Researcher: The target is a DUF5710 domain-containing protein from an archaeon, possibly just one domain of it: MTLNYKKSENIFVLKCSFSEKNQAKDTGFHWNPTKKWWWTKNVESASLFSGYANDATLEYLVEELKKIQKNRGF

The starting nanobody is: QVQLQESGGGLVQAGGSLRLSCAASGRSISDFPMGWFRQAPGKEREFVAAIYLIGGSTNYADSVKGRFTISRDNAKNTVYLQMNSLKPEDTAVYYCAAIGLDYSGRLAHYWGQGTQVTVSS

In silico complex, binder last:
Amino acid sequence: MTLNYKKSENIFVLKCSFSEKNQAKDTGFHWNPTKKWWWTKNVESASLFSGYANDATLEYLVEELKKIQKNRGF
Amino acid sequence: QVQLQESGGGLVQAGGSLRLSCAASGRSISDFPMGWFRQAPGKEREFVAAIYLIGGSTNYADSVKGRFTISRDNAKNTVYLQMNSLKPEDTAVYYCAAIGLDYSGRLAHYWGQGTQVTVSS
Repeated sequence: MTLNYKKSENIFVLKCSFSEKNQAKDTGFHWNPTKKWWWTKNVESASLFSGYANDATLEYLVEELKKIQKNRGF
Repeated sequence: QVQLQESGGGLVQAGGSLRLSCAASGRSISDFPMGWFRQAPGKEREFVAAIYLIGGSTNYADSVKGRFTISRDNAKNTVYLQMNSLKPEDTAVYYCAAIGLDYSGRLAHYWGQGTQVTVSS
């Protein structure tokens, strides 16, 4: 399983096996039947899979979470 | 930085109800996306429910949708999972999680120790 941020489309893509598809579906990822990937724009949903993110994707997650948590009074 | 302690598990007959509690200390739960996960014997841990910061939106696994409700009480620093219409397949250890940035700005996953839920047929 891997989590990647695709900057050109401003989405997180979760690549997983067929046996893992419920993990993507249940956490709010959407199936793209043309591209054959699970995707979301939701940073909080994507953060659940941060352990599978490369360094660049993790850095982007952190930056976006700073905005979300900061806007709640940090 | 965050300590989580689940409670409210137990033995219940199919069709029954339980409410799980997750008491947090060290930081306010209002600072974090919060979630519930579960792990049955011999299975991988699976997502159950989340309550997010943006808009207070919620997300549920398809297997529990319509039966389970996640909520938070910021004054008590506690997250709840109301479980209705319980089925034997809901039998698992239930874990509370907080997923977000710690004080040093690093993304962290905080987990409780879990509470056992057993649903008899």

Modeller: All structures and binding outcomes here are computed, not measured.

Researcher: Numbering each chain sequentially, without an antibody scheme, the first step is Y52F in the binder's CDR2. What happens?

Modeller: Predicted binding is essentially unchanged, so the starting design remains the current lead. Y52 rests on the target's E44 and hydrogen bonds to S45. Phenylalanine lacks the hydroxyl for that bond but lies against N42, E44 and S45. Elsewhere, the binder's F47 loses contact with target L48, and its N59 loses a hydrogen bond to the backbone of target T27. The ring seems to matter more than the hydroxyl.

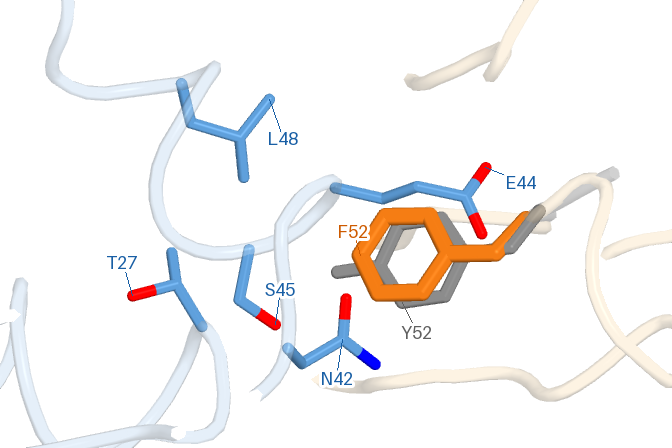
Y52F near target N42, E44 and S45, with the old side chain gray, the new one orange and target residues blue. The close-ups each come from a single predicted structure, whose polar contacts are dashed; only those that persist from model to model count as bonds in the text.

Researcher: What about N59I, further along CDR2?

Modeller: The modelled interface improves, and this becomes the current lead. Asparagine hydrogen bonds to the target backbone at D26 and T27, whereas isoleucine keeps only the packing against T27. Polar groups must shed water to bond at an interface, so those bonds may be worth less than a nonpolar contact with the threonine.

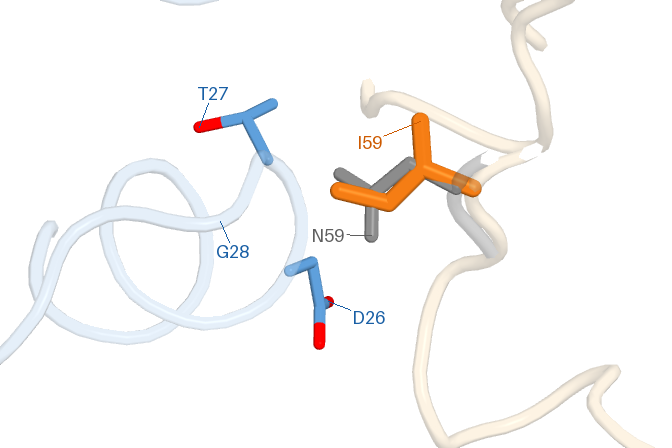
N59I beside target D26, T27 and G28.

Researcher: With I59 in place, how does Y52R fare?

Modeller: It is predicted to destabilize the complex and is dropped. In the current lead, tyrosine covers the target's N42, E44 and S45. Arginine keeps the hydrogen bond to S45 but packs only against E44, forming no salt bridge with it. The binder's H109 gains contact with target L48, yet a flexible, charged chain appears to be a poor substitute for the ring.

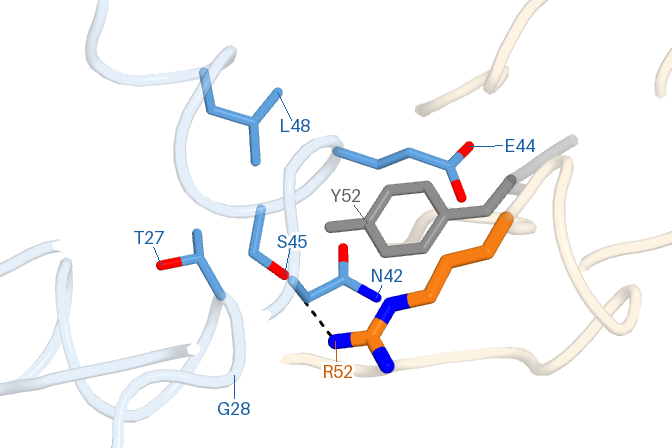
Y52R with target N42, E44 and S45.

Researcher: And L101R, in CDR3?

Modeller: Predicted binding is much weaker, so leucine stays. L101 lies along a target helix, against V62, L65, K66 and Q69, with a backbone hydrogen bond to Q69. Arginine loses L65 and Q69, reaches F74, and brings its positive charge close to K66. Repulsion and lost hydrophobic packing probably outweigh a new bond from the binder's H109 to the backbone of target L48.

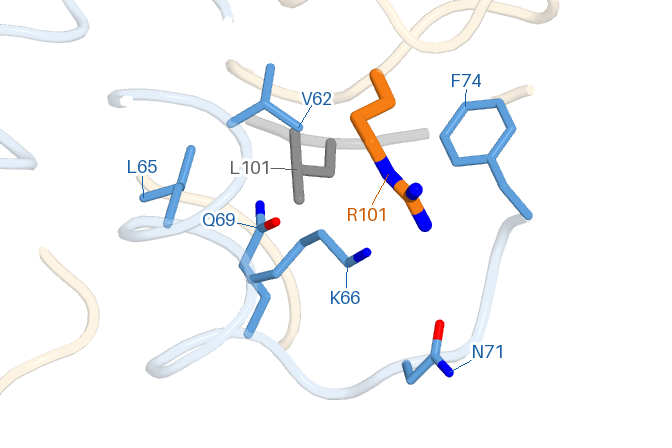
L101R among target V62, L65, K66, Q69 and F74.

Researcher: What does Y52F do now that the binder carries I59?

Modeller: Again the calculation has no real preference, and Y52 is retained. Phenylalanine stays against the target's E44 and S45 while giving up the contact with N42 and the hydrogen bond to S45. That bond looks dispensable in both backgrounds.

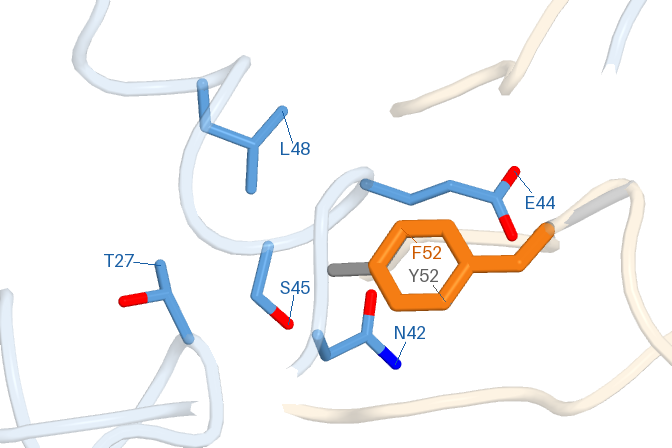
Y52F alongside target N42, E44 and S45.

Researcher: How does L101W compare with the current lead?

Modeller: The modelled interface deteriorates, and the swap is set aside. Tryptophan touches the target's L65, K66 and Q69, but loses leucine's contact with V62 and its backbone bond to Q69. Other binder residues pick up contacts: S30 with target R72, D31 with Q69, and L107 with V62. The bulky ring may shift the loops without fitting the helix as well as leucine does.

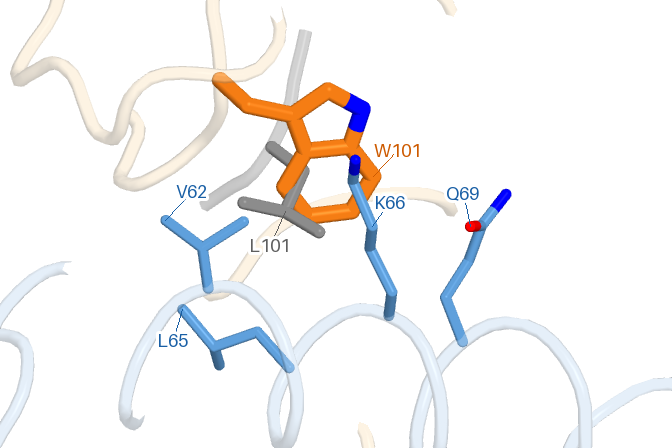
L101W against target V62, L65, K66 and Q69.

Researcher: What comes of G56L, in CDR2?

Modeller: Predicted binding holds about level, so glycine is kept. Neither residue makes a lasting contact with the target. A hydrophobic side chain presumably offers little where it has no surface to cover.

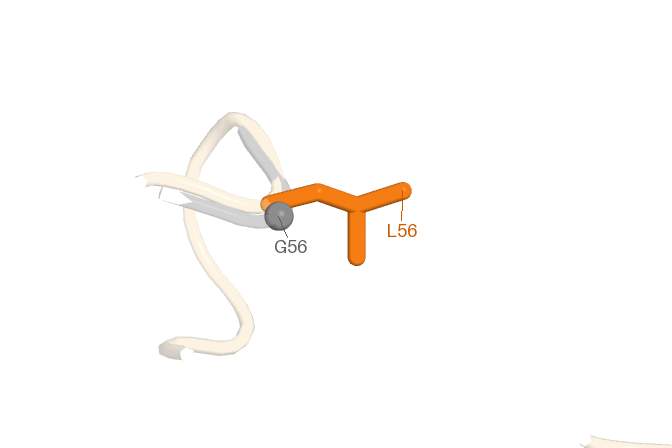
G56L, with no target residue close enough to be drawn.

Researcher: And L53K, in the same loop?

Modeller: The calculation strongly disfavors it, and the current lead stands. L53 makes backbone hydrogen bonds to the target's E44 and R72 and nestles against I68, Q69 and R72. With lysine, the prediction yields no reliable arrangement of the complex, so new contacts cannot be described. Putting a polar, charged group beside I68 and R72 is a plausible cause.

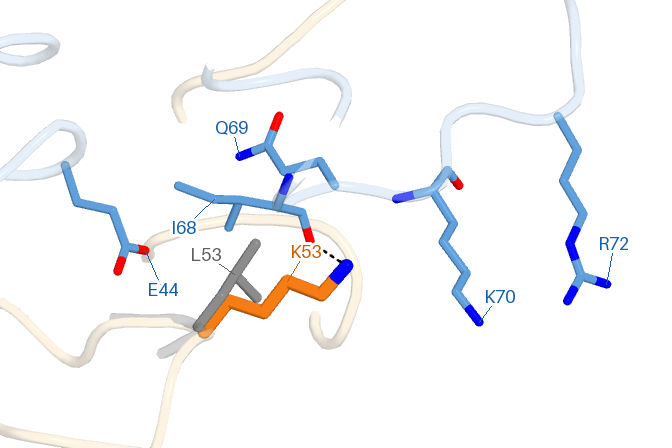
L53K with target E44, I68, Q69 and R72.

Researcher: Back in CDR3, what does L101M do?

Modeller: It gives weaker predicted binding and is not carried forward. Methionine holds on to the target's V62 and L65 but loses K66 and Q69, including the backbone bond. The binder's H109 gains contacts with target S47 and L48. Since arginine, tryptophan and methionine all fall short, this site seems to suit leucine's compact, branched shape, beyond simply needing something hydrophobic.

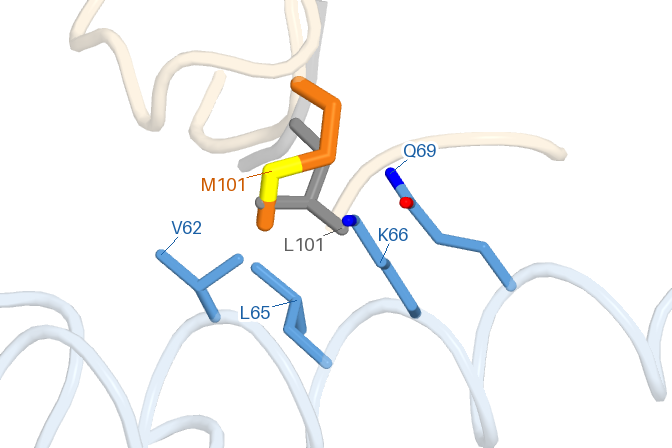
L101M beside target V62, L65, K66 and Q69.

Researcher: What about L107Y, also in CDR3?

Modeller: That is predicted to destabilize the complex severely, so it is discarded. L107 sits against the target's S50, L58, L61 and L65, a largely nonpolar patch. Tyrosine keeps S50 and L65, touches S47, and hydrogen bonds to S50 and the S47 backbone, but leaves L58 and L61. The rigid ring probably fits poorly among the leucines, and its polar bonds do not compensate.

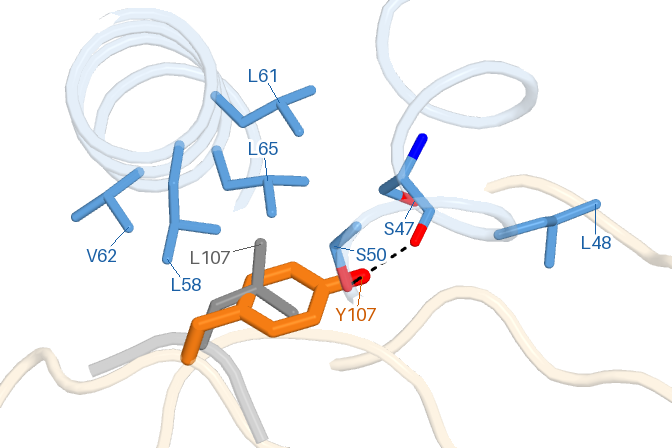
L107Y among target S47, S50, L58, L61 and L65.

Researcher: How does I59H turn out in CDR2?

Modeller: It is disfavored by the calculation, and I59 stays. Isoleucine packs against the target's T27, while histidine only grazes D26, T27, G28 and S45. With asparagine also behind isoleucine, the likely preference here is for a nonpolar side chain seated on T27.

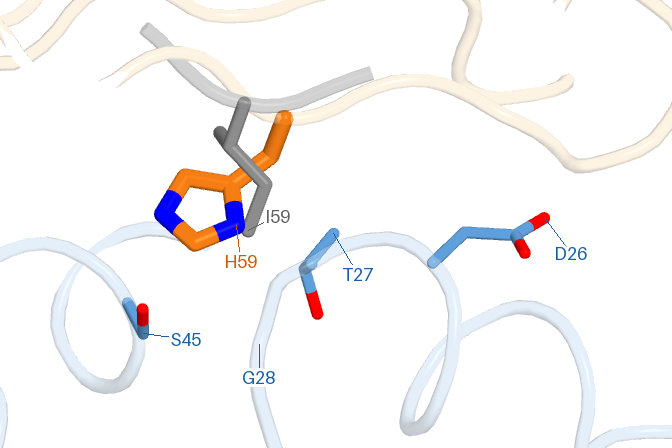
I59H near target D26, T27, G28 and S45.

Researcher: And the nearby swap L53H?

Modeller: Predicted binding is far weaker, so L53 remains. As with lysine, the model cannot place the binder with confidence, leaving nothing to compare with leucine's packing on target I68, Q69 and R72. Histidine is mostly uncharged, so the shared problem may be the loss of an aliphatic anchor more than charge itself.

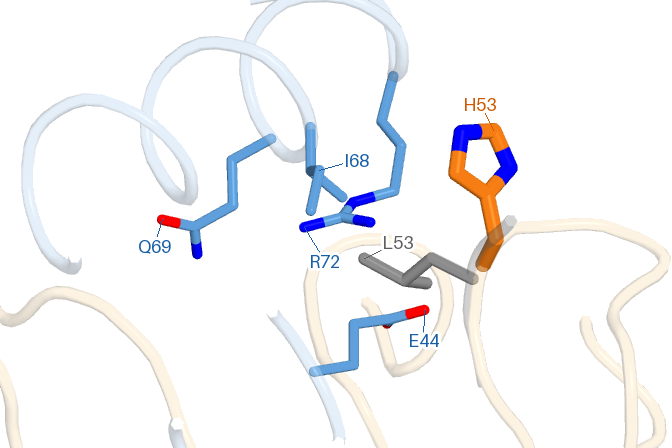
L53H with target E44, I68, Q69 and R72.

Researcher: What is the effect of G100A, in CDR3?

Modeller: The modelled interface gets worse, and glycine is retained. G100 just brushes the target's L65 and Q69, and alanine makes no steady contact. The binder's P33, L53 and L101 lose their packing on target E44, Q69 and L65, respectively, and the binder's own R72 approaches the target's like-charged R72. Binder S30 and H109 gain hydrogen bonds, to no net benefit. Glycine may allow a loop shape that even a methyl group disturbs.

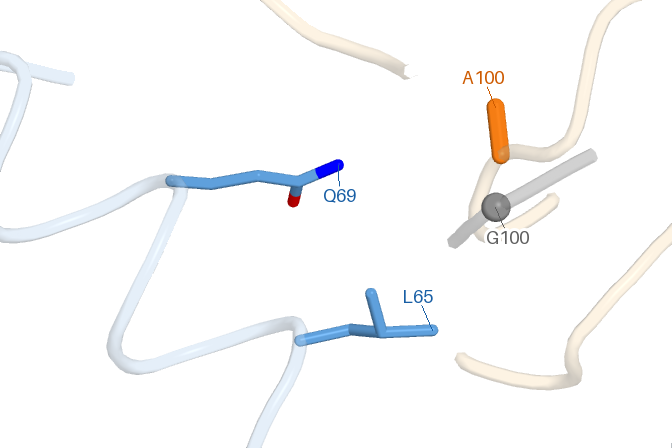
G100A beside target L65 and Q69.

Researcher: What does Y52H give in CDR2?

Modeller: A large drop in predicted binding, so tyrosine stays. Histidine touches only the target's E44, losing N42 and S45 along with the hydrogen bond. Phenylalanine does without that bond at no evident cost, so the likelier explanation is that a smaller, more polar ring covers this surface poorly.

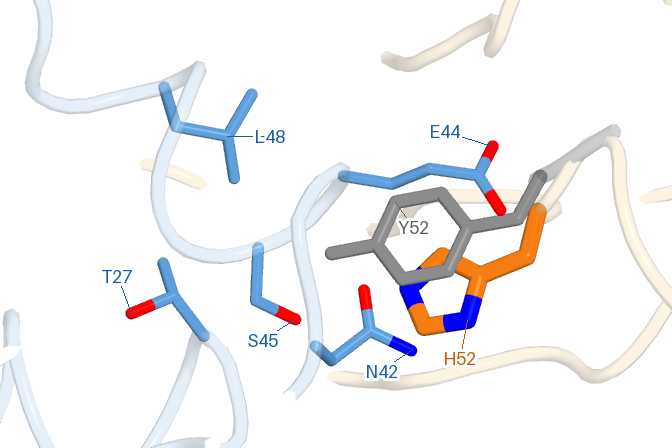
Y52H near target N42, E44 and S45.

Researcher: How does L107M fare in CDR3?

Modeller: It is predicted to stabilize the complex and joins I59 in the current lead. Methionine keeps leucine's contacts with the target's S50, L58 and L65, though not L61, so the contacts alone do not explain the gain. A flexible nonpolar chain may settle into this patch more comfortably than either leucine or tyrosine.

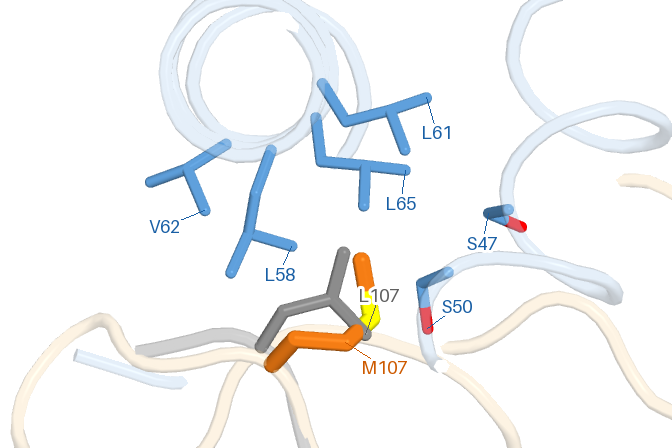
L107M among target S50, L58, L61 and L65.

Researcher: With I59 and M107 in place, what about P33N in CDR1?

Modeller: The calculation rates it about even with the current lead, which keeps proline. Asparagine packs on the target's E44 as proline does and adds a hydrogen bond to S47. The binder's L53, I54 and M107 gain packing on target R72, E44 and V62, respectively, while its L101 lets go of Q69. The gains and losses may simply cancel.

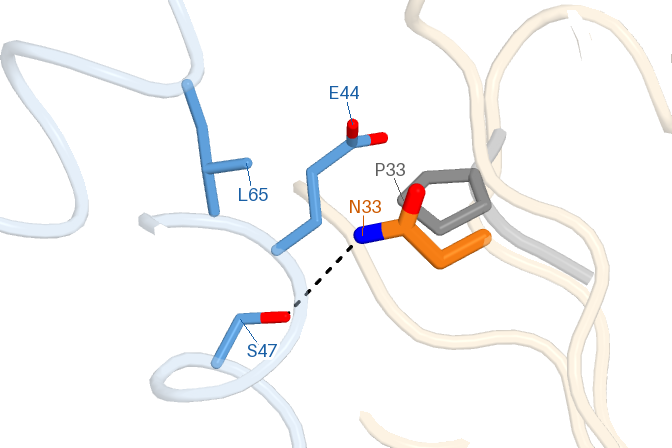
P33N next to target E44 and S47.

Researcher: And P33I, at the same position?

Modeller: Predicted binding is stronger, making this the current lead. Isoleucine packs against the target's E44, like proline, and the binder's L101 loses both its packing and its backbone bond to Q69. Those contacts do not account for the improvement. Since asparagine brings no gain, a larger nonpolar side chain may be what helps. It also appears that L101 can do without Q69.

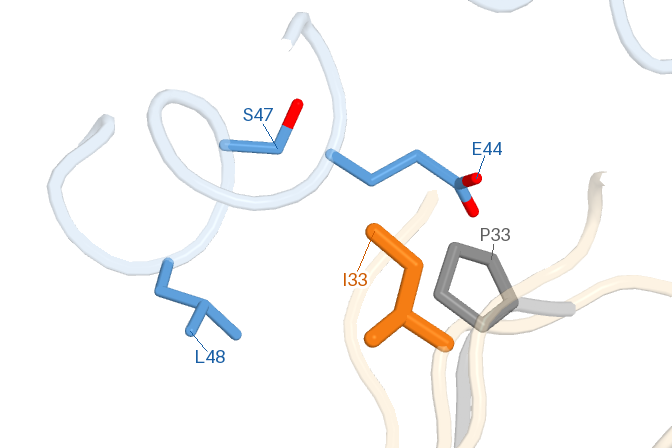
P33I beside target E44, S47 and L48.

Researcher: Which design comes out best overall?

Modeller: The one carrying P33I+N59I+L107M, whose predicted binding is far stronger than the start's, with a confidently modelled interface: QVQLQESGGGLVQAGGSLRLSCAASGRSISDFIMGWFRQAPGKEREFVAAIYLIGGSTIYADSVKGRFTISRDNAKNTVYLQMNSLKPEDTAVYYCAAIGLDYSGRMAHYWGQGTQVTVSS

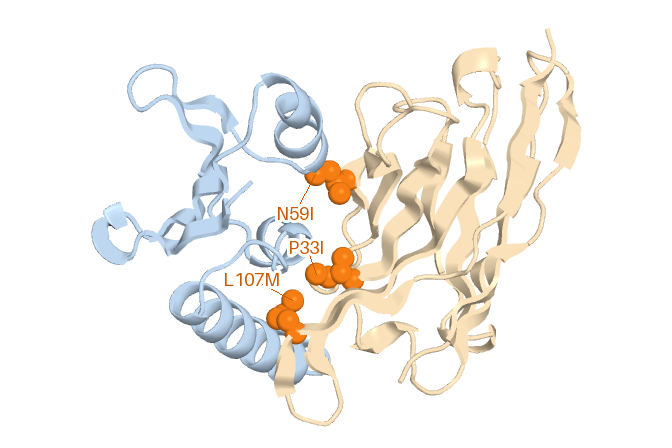
The whole final complex, with the target pale blue, the binder pale orange and side chains that differ from the start as orange spheres.

Researcher: So what does this target want from a binder?

Modeller: The predictions favor well-fitted nonpolar side chains. In CDR3, that means leucine at 101 against the target's V62, L65 and K66, methionine at 107 against S50, L58 and L65, and glycine at 100. In CDR2, they favor leucine at 53 against target I68 and R72, tyrosine or phenylalanine at 52 over E44 and S45, and isoleucine at 59 on T27. In CDR1, isoleucine at 33 does best against target E44.

Other modelled contacts are present at both start and finish but go untested. They include the binder's F47 on target D26, T27 and L48, its D62 in a salt bridge with K25, its I54 on I68, and its H109 bonded to S50.

The calculation argues against positive charges at binder positions 52, 53 and 101, histidine at 52, 53 and 59, and the bulky rings tried at 101 and 107. It sees no benefit in leucine at 56, away from the target, or in adding hydrogen bonds at the expense of hydrophobic fit.